# Side-chain recognition between a nanobody and very short patch repair endonuclease

The target, a bacterial very short patch repair endonuclease: MDTLSKSERSKRMSLVRSRNTKPEQLVRLVLRALGYHFTTHDRALPGNPDFVFRKRKKVIFVHGCFWHRHTCFNGVRLPKSRKGFWIAKLERNIQRDRRNRRLVNKQGWRYMTIWECKMKHPSDLTGRITRFLESK

The starting nanobody: QVQLQESGGGLVQAGGSLRLSCAASGYTFQFYIMGWYRQAPGKEREFVAAILHSGITRYADSVKGRFTISRDNAKNTVYLQMNSLKPEDTAVYYCAALADRNGIALYYWGQGTQVTVSS

Modelled complex:
């Protein structure tokens, strides 16, 4: 057994604060704990889904609420300055996301979107992921 | 400091049964997921079964119908009832648990318990 530095031992015990955890990293940990096999960021699929389950023909998108205009508080607010610029920029993101979801479905894949604001309740997230991946 | 301790492994003839237990000690908190993995010599560790705090279960295809996972949340203990054992089930069985404490995700592994199934 290798002698590990303090930082390397910390990586083996995945101790990550939720405020500092990227949403994708938390979802990855849940998927591994549940024993799902997946690939990430498949460039052959519309929108490069964060997680791809090829045998199940399913994908998961993990979206930040601001950049993807979620209906929650963080997704509906705008920066105080340059509102016209931000409205146009964020509208392009909304349209791209809609197109990517349509294209994914058209290729025979089912999708789930996990929003950043929903990371507050990991037990609910775990249940949602399981129901999605196990549904027919 | 949280520790996971597996027990219940041993030698059994094919067709037999074993019940594995894994108890969590140390700090008291809720585990979203508890589960079992196994590693045969020369092979990679593979998923066996998991159970959510809600009671929802998942099984690897190779053990469905033969293995049953359950948990006692009051004792922070997970069990694996293994029936109709086959030589292919021979492996070190590891307990694993995923918890959240004040927004920090914590993933724990046990030391493993040997299961040997003779033909």
């Amino acid at each position: 057994m290798d002698t590990l530095s303090k930082s390397e031992r910390s990586k083996r015990m995945s101790l990550v604060r939720s405020r500092n955890t990227k949403p994708e990293q938390l979802v990855r940990l849940v998927l591994r704990a549940l024993g799902y096999h997946f690939t990430t960021h498949d460039r052959a699929l519309p929108g490069n889904p964060d997680f791809v389950f090829r045998k199940r023909k399913k994908v998961i998108f993990v979206h930040g609420c601001f950049w993807h205009r979620h209906t929650c508080f963080n997704g509906v607010r705008l920066p105080k300055s340059r509102k016209g610029f931000w409205i146009a920029k964020l509208e392009r993101n909304i349209q791209r996301d809609r197109r990517n979801r349509r294209l994914v479905n058209k290729q025979g894949w089912r999708y789930m979107t996990i929003w950043e604001c929903k990371m507050k309740h990991p037990s609910d997230l775990t249940g949602r992921i399981t129901r999605f991946l196990e549904s027919k | 400091q949280v520790q996971l301790q597996e027990s219940g492994g041993g030698l059994v003839q094919a067709g037999g049964s074993l019940r594995l237990s894994c108890a969590a000690s140390g700090y008291t908190f809720q585990f979203y997921i508890m589960g079992w993995y196994r590693q045969a010599p020369g092979k990679e560790r593979e998923f066996v079964a998991a159970i959510l705090h809600s009671g929802i279960t998942r099984y690897a295809d190779s053990v469905k119908g033969r293995f049953t996972i359950s948990r006692d949340n009051a004792k922070n203990t997970v069990y694996l009832q293994m029936n109709s054992l086959k030589p292919e089930d021979t492996a070190v069985y590891y307990c694993a648990a995923l918890a959240d404490r004040n927004g920090i995700a914590l993933y724990y592994w046990g030391q493993g318990t040997q299961v040997t199934v003779s033909s």

The site is largely helical, with a nonpolar patch formed by target Leu29, Val30, Ala33 and Leu34 beside Pro122, Ser123 and Thr126. All three CDR loops of the binder meet the target, as do framework residues Tyr37 and Phe47. Numbering is sequential along each chain.

All structures, and every judgment that binding rises, falls or holds, are computed rather than measured. Each mutant is compared with the baseline, the best design up to that point.

## 1. Leucine 52 to tyrosine

With tyrosine at CDR2 position 52, the binder is predicted to bind far worse. Leu52 rests against target Thr126, whereas the mutant cannot be placed reliably. The aromatic ring may be too bulky here.

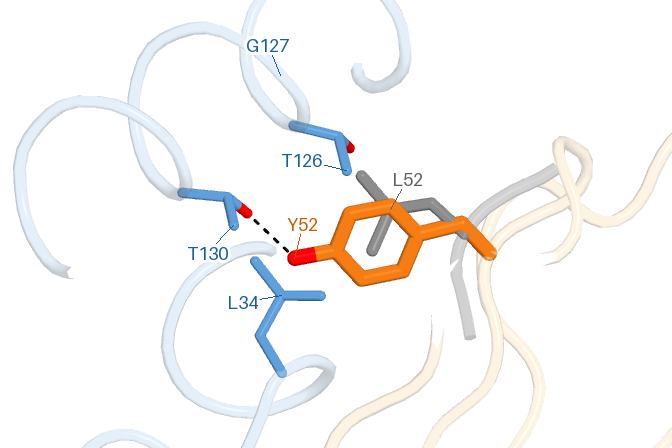
Leucine 52 to tyrosine, with the old side chain gray, the new one orange, and target Leu34, Thr126, Gly127 and Thr130 blue. Throughout, dashed lines are the polar contacts of just the one model drawn; a bond that most other predictions lack is treated as absent in the text.

## 2. Arginine 58 to isoleucine

When isoleucine replaces Arg58 in CDR2, predicted affinity falls steeply. The arginine forms a salt bridge with target Glu134, hydrogen-bonds to Tyr36 and the Leu34 backbone, and lies against Tyr36, despite the like charge of Arg56 nearby. Isoleucine cannot supply those polar interactions, and no dependable pose emerges.

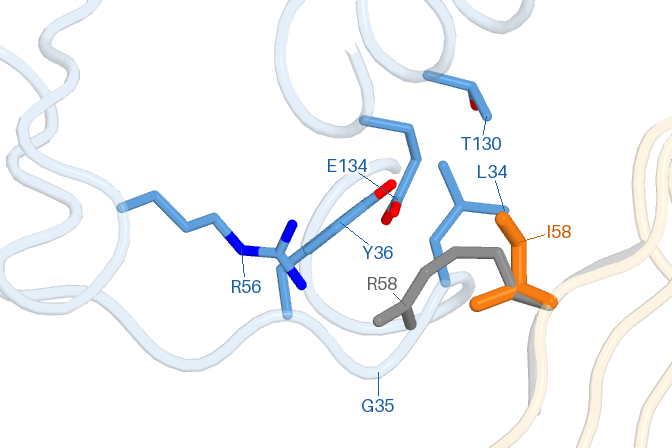
Arginine 58 to isoleucine, overlaid on the earlier pose beside target Leu34, Tyr36, Arg56 and Glu134.

## 3. Arginine 58 to leucine

For the binder carrying Leu58, modelled association is about on par with the baseline. The pose differs, however: leucine meets target Val30, Pro122 and Thr126. The tie therefore does not show that leucine can do the arginine's job, and Arg58 stays.

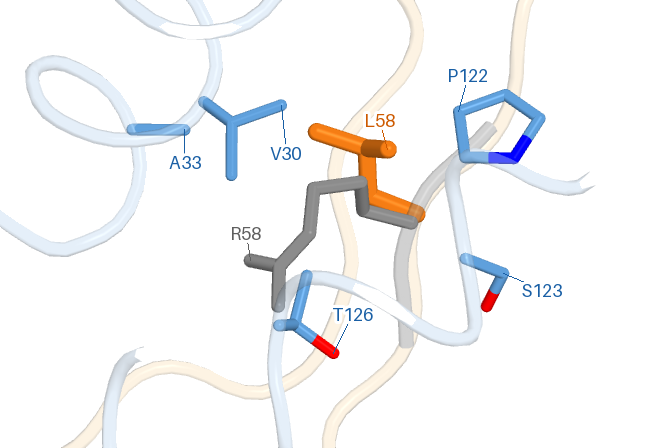
Arginine 58 to leucine, with the old binder overlaid on the new pose near target Val30, Pro122 and Thr126.

## 4. Tyrosine 32 to glutamate

With glutamate at CDR1 position 32, binding is expected to be enhanced. Tyrosine touches target Pro122 and Ser123; glutamate lies against Ser123 and Thr126 and hydrogen-bonds to the latter. Reaching Thr126 may explain the gain, although binder Ile104 also picks up target Arg19. This mutant becomes the baseline.

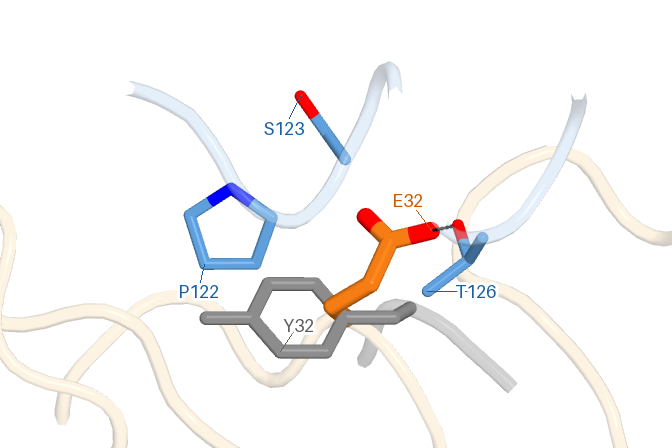
Tyrosine 32 to glutamate, beside target Pro122, Ser123 and Thr126.

## 5. Glutamate 32 to valine

The Val32 mutant's computed binding is judged roughly equivalent. Valine keeps the packing against target Ser123 and Thr126 without the hydrogen bond, suggesting that fit matters more than charge here. Binder Leu98 loses target Val30 and Ala33 at no evident net cost. Glu32 is retained.

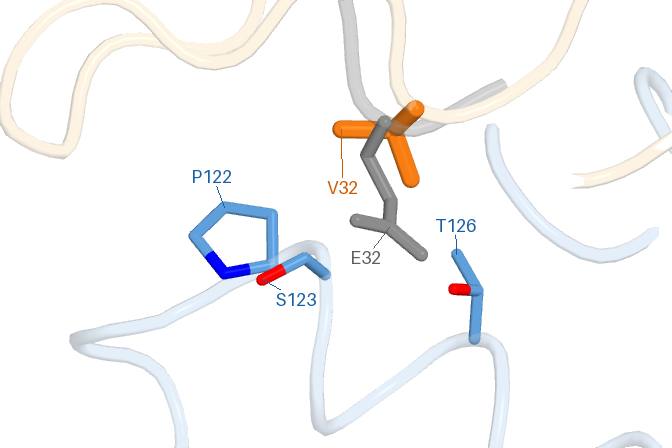
Glutamate 32 to valine, beside target Pro122, Ser123 and Thr126.

## 6. Leucine 52 to glycine

With Gly52 in place, the binder is predicted to bind about as well. The leucine's contacts with target Leu34 and Thr126 disappear, while binder Ile33 gains target Val30. Leu52 stays, but the position seems to tolerate a gap better than a large ring.

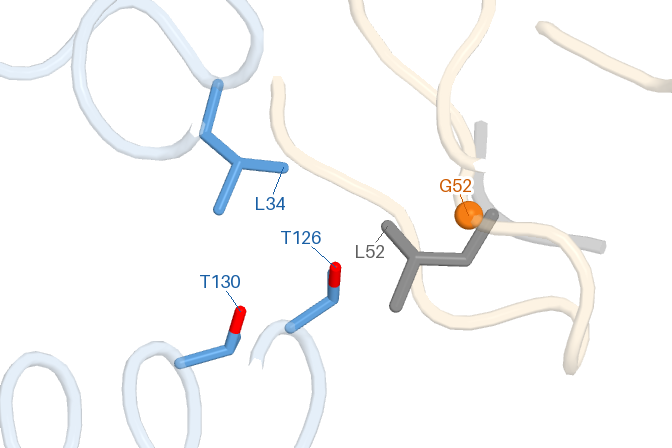
Leucine 52 to glycine, near target Leu34, Thr126 and Thr130.

## 7. Tyrosine 108 to serine

When serine replaces Tyr108 in CDR3, predicted affinity rises. Tyrosine only grazes target Ser14 and Leu15, and serine makes no lasting contact. The benefit is probably indirect: the pose shifts, bringing binder Glu32 and Leu98 against target Pro122. Ser108 joins the baseline.

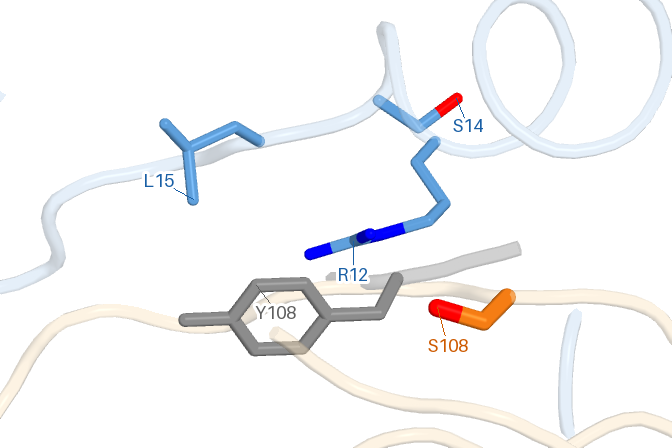
Tyrosine 108 to serine, near target Arg12, Ser14 and Leu15.

## 8. Glutamate 32 to aspartate

For the binder carrying Asp32, modelled association is disfavored. Aspartate keeps the charge and still touches target Pro122 and Ser123, but loses both packing and hydrogen bonding to Thr126, plausibly because it is one methylene shorter. Binder Asp100 also parts from target His121.

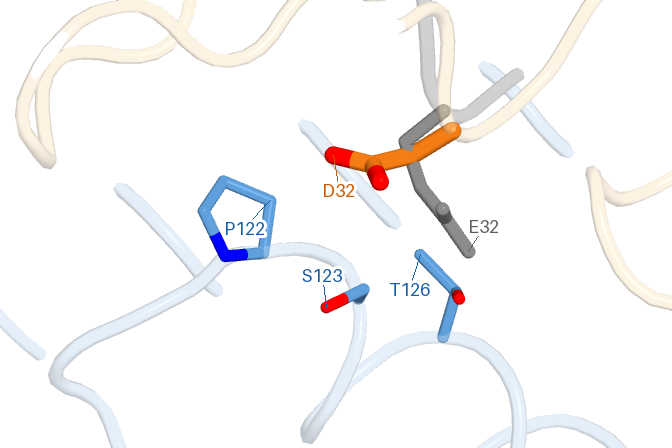
Glutamate 32 to aspartate, beside target Pro122, Ser123 and Thr126.

## 9. Arginine 58 to valine, leucine 98 to aspartate, glycine 103 to proline

With these three mutations applied, binding is expected to be greatly reduced, and no reliable pose is found. Valine lacks the arginine's polar group, aspartate puts a charge where Leu98 covers the target's nonpolar patch, and proline constrains a backbone that hydrogen-bonds to target Ser18. Any of these could contribute.

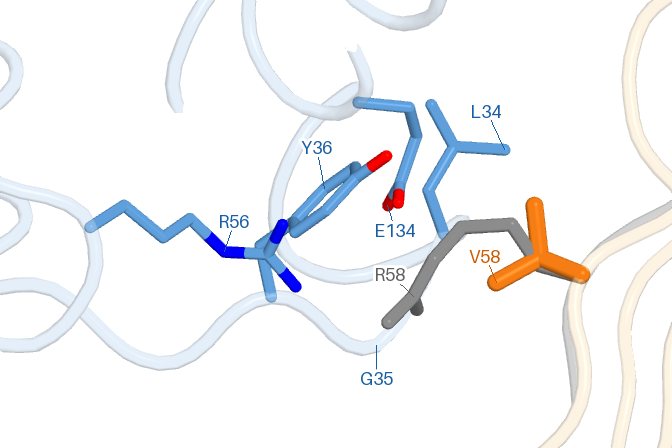
Arginine 58 to valine, overlaid on the earlier pose beside target Leu34, Tyr36 and Glu134.

## 10. Glutamate 32 to serine, glycine 103 to aspartate, tyrosine 107 to isoleucine

This triple mutant's computed binding is judged worse. In a shifted pose, Ser32 retains only target Ser123, and Asp103 brushes target Arg19 instead of bonding to Ser18. Position 107 trades target Ala33 for Leu29. The lost hydrogen bonds are a plausible cause, though no mutation is isolated.

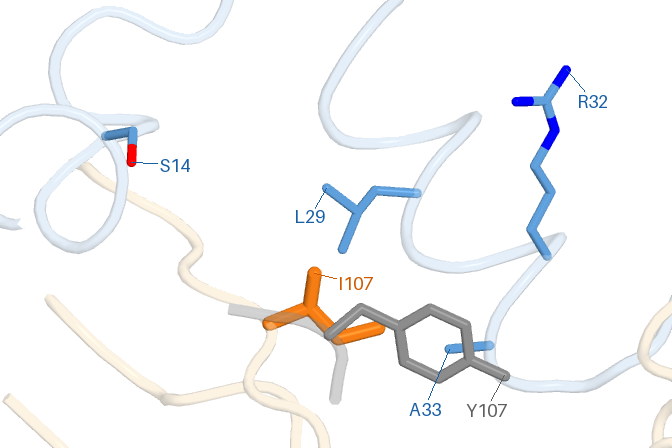
Tyrosine 107 to isoleucine, near target Leu29, Arg32 and Ala33.

## 11. Phenylalanine 29 to glycine, glutamate 32 to aspartate, tyrosine 107 to leucine

With these mutations in place, the binder is predicted to bind worse. Its position 29 makes no stable contact either way. The pose shifts, Leu107 touches target Leu29 as well as Ala33, and Asp32 keeps only target Pro122. Aspartate, already unfavorable alone, is the natural suspect.

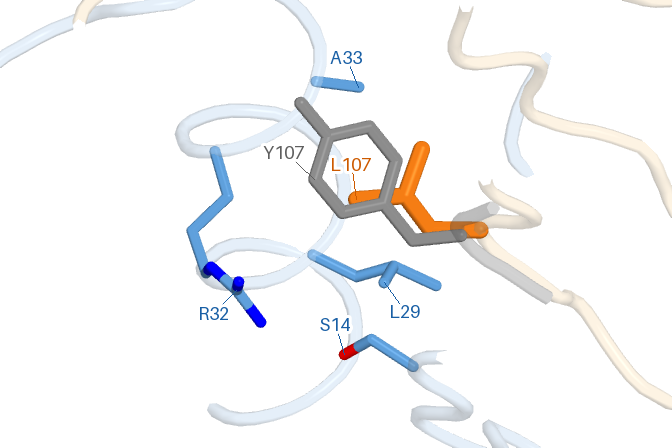
Tyrosine 107 to leucine, near target Ser14, Leu29, Arg32 and Ala33.

## 12. Leucine 98 to methionine

When methionine replaces Leu98 in CDR3, predicted affinity falls. Leucine spans target Leu29, Val30, Ala33 and Pro122, while methionine holds only Val30. Both are nonpolar, so the branched shape probably fits this surface better than a flexible, linear chain.

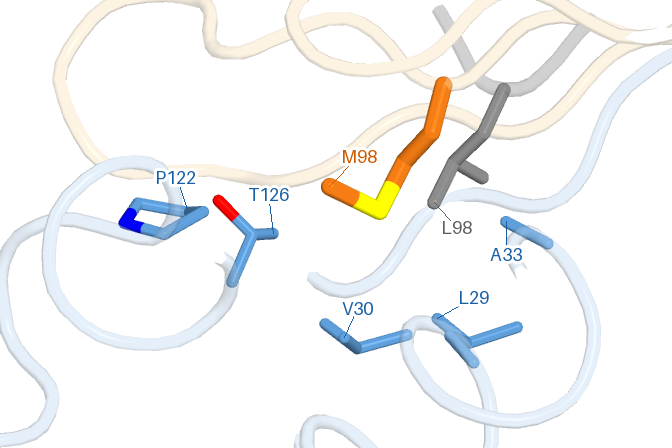
Leucine 98 to methionine, among target Leu29, Val30, Ala33 and Pro122.

## 13. Glutamate 32 to aspartate, asparagine 102 to aspartate, tyrosine 107 to leucine

For the binder carrying this combination, modelled association is disfavored. Asp32 touches only target Ser123, and position 102 loses its faint contact with target Arg19 and His121. Leu107 again adds target Leu29. Aspartate at position 32 may once more account for the loss.

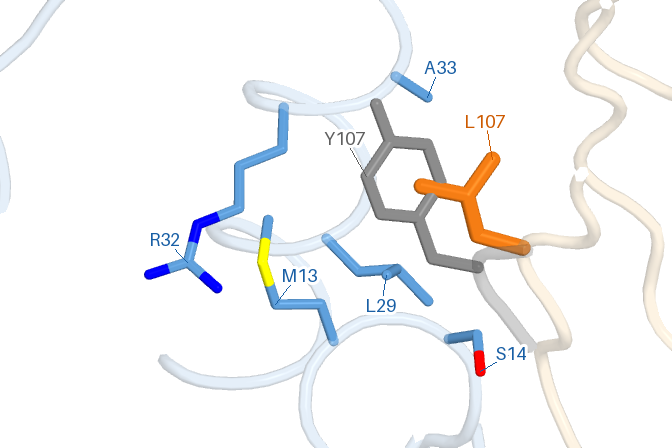
Tyrosine 107 to leucine, near target Met13, Ser14, Leu29 and Ala33.

## 14. Histidine 53 to leucine, aspartate 100 to isoleucine, tyrosine 107 to leucine

With these mutations applied, binding is expected to be enhanced. Position 100 gives up its hydrogen bond to target His121, keeps Pro122 and gains Leu26. Position 107 moves from target Ala33 to Leu29, and position 53, previously without a steady partner, skims target Ser123.

As the pose shifts, binder Glu32 leaves target Thr126 to hydrogen-bond with Ser123, and binder Gly103 pairs backbones with target Thr21. Fuller nonpolar coverage may underlie the gain, but the credit belongs to the set. All three mutations enter the baseline.

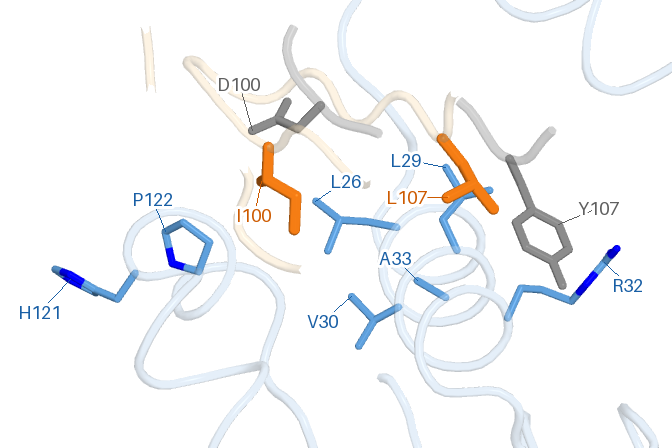
Tyrosine 107 to leucine and aspartate 100 to isoleucine, near target Leu26, Leu29, Ala33, His121 and Pro122.

## 15. Leucine 106 to threonine

The Thr106 mutant's computed binding is judged about equivalent, and the baseline stands. Leucine's glancing contact with target Leu29 vanishes. Binder Ala105 gains that residue, perhaps offsetting the hydrogen bonds to target Thr21 that Ala105 and Gly103 lose.

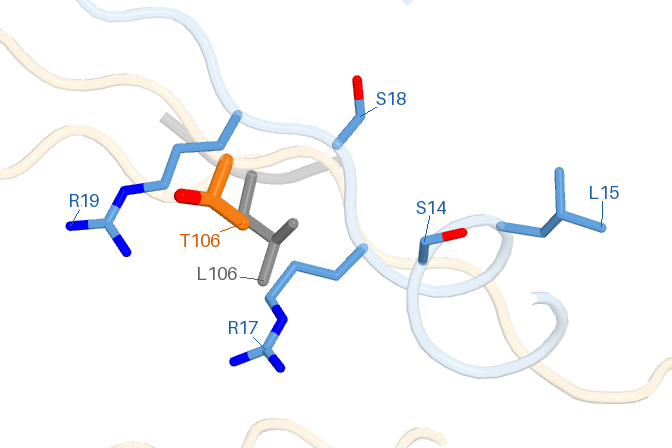
Leucine 106 to threonine, near target Leu15, Arg17, Ser18 and Arg19.

## 16. Arginine 58 to tryptophan

With Trp58 in place, the binder is predicted to bind far worse. The indole lies against target Thr130 and Glu134, but the salt bridge and the hydrogen bonds to target Leu34 and Tyr36 are gone. Packing here apparently cannot replace that network.

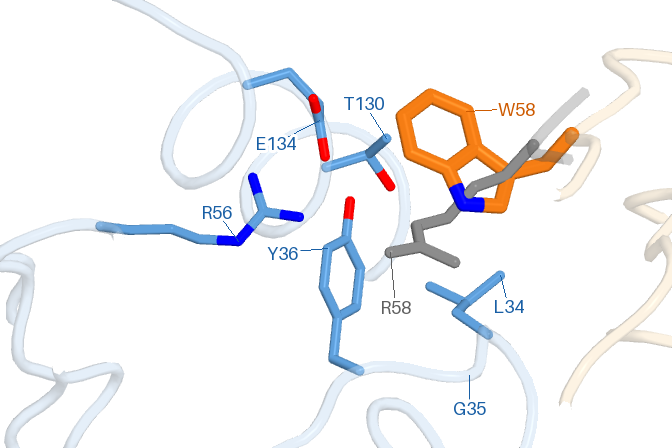
Arginine 58 to tryptophan, beside target Leu34, Tyr36, Thr130 and Glu134.

## 17. Phenylalanine 29 to glycine, leucine 106 to threonine, serine 108 to tyrosine

When these mutations are combined, predicted affinity roughly holds, and the baseline is kept. Binder positions 29 and 108 lack stable contacts before and after, and Thr106, like leucine, grazes target Leu29. Tyrosine returns without evident net cost, so serine's earlier advantage may depend on context.

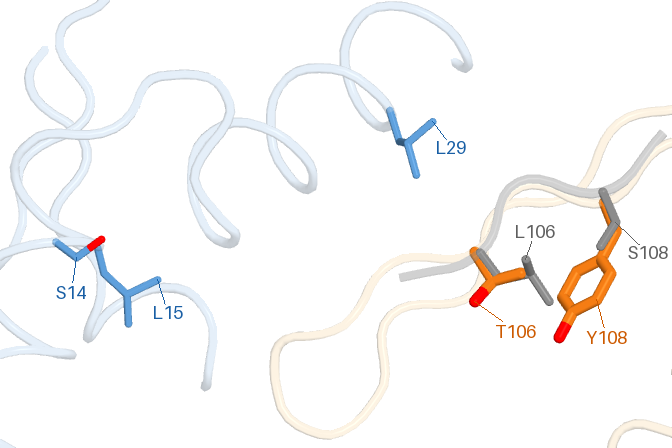
Leucine 106 to threonine and serine 108 to tyrosine, near target Ser14, Leu15 and Leu29.

## 18. Leucine 106 to histidine

For the binder carrying His106, modelled association is about level with the baseline, which is retained. Either side chain merely brushes target Leu29, which may explain the indifference. CDR3 loses its hydrogen bonds to target Thr21 while Ala105 settles against target Leu29.

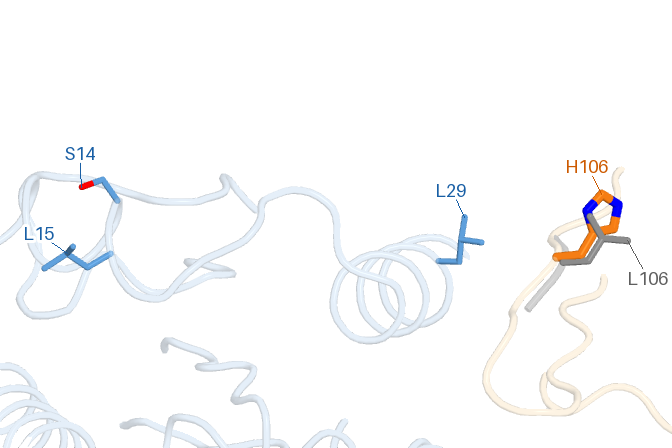
Leucine 106 to histidine, near target Ser14, Leu15 and Leu29.

## What the target asks of a binder

Mutant 14 ranks best overall and is predicted to bind far better than the start, from which it differs by Glu32, Leu53, Ile100, Leu107 and Ser108.

Its sequence: QVQLQESGGGLVQAGGSLRLSCAASGYTFQFEIMGWYRQAPGKEREFVAAILLSGITRYADSVKGRFTISRDNAKNTVYLQMNSLKPEDTAVYYCAALAIRNGIALLSWGQGTQVTVSS

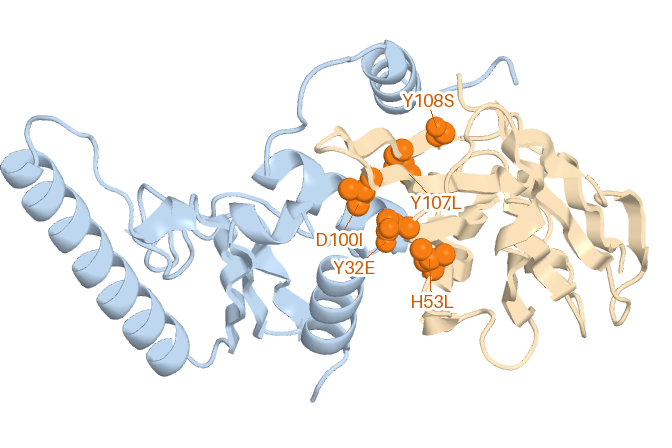
The final complex, with the target pale blue, the binder pale orange and side chains that differ from the start as orange spheres.

The predictions favor branched nonpolar side chains over target Leu26, Leu29, Val30, Ala33 and Pro122. Binder Leu98 has direct support, while Ile100 and Leu107 are supported only as part of a set. Binder Ile33, Phe47 and Ala50 cover target Leu34, and binder Tyr37 hydrogen-bonds to the adjacent target backbone, though none of these is varied.

At the polar margins, the models favor Arg58 facing target Tyr36 and Glu134, and Glu32 beside target Ser123, with valine comparable where tested. Binder Gly103 and Ala105 offer backbone hydrogen bonds to target Thr21, although these appear exchangeable for packing. Position 106 is permissive.

The predictions argue against tyrosine at 52, aspartate or tyrosine at 32, methionine at 98, and isoleucine or tryptophan at 58, where leucine keeps pace only in a different pose.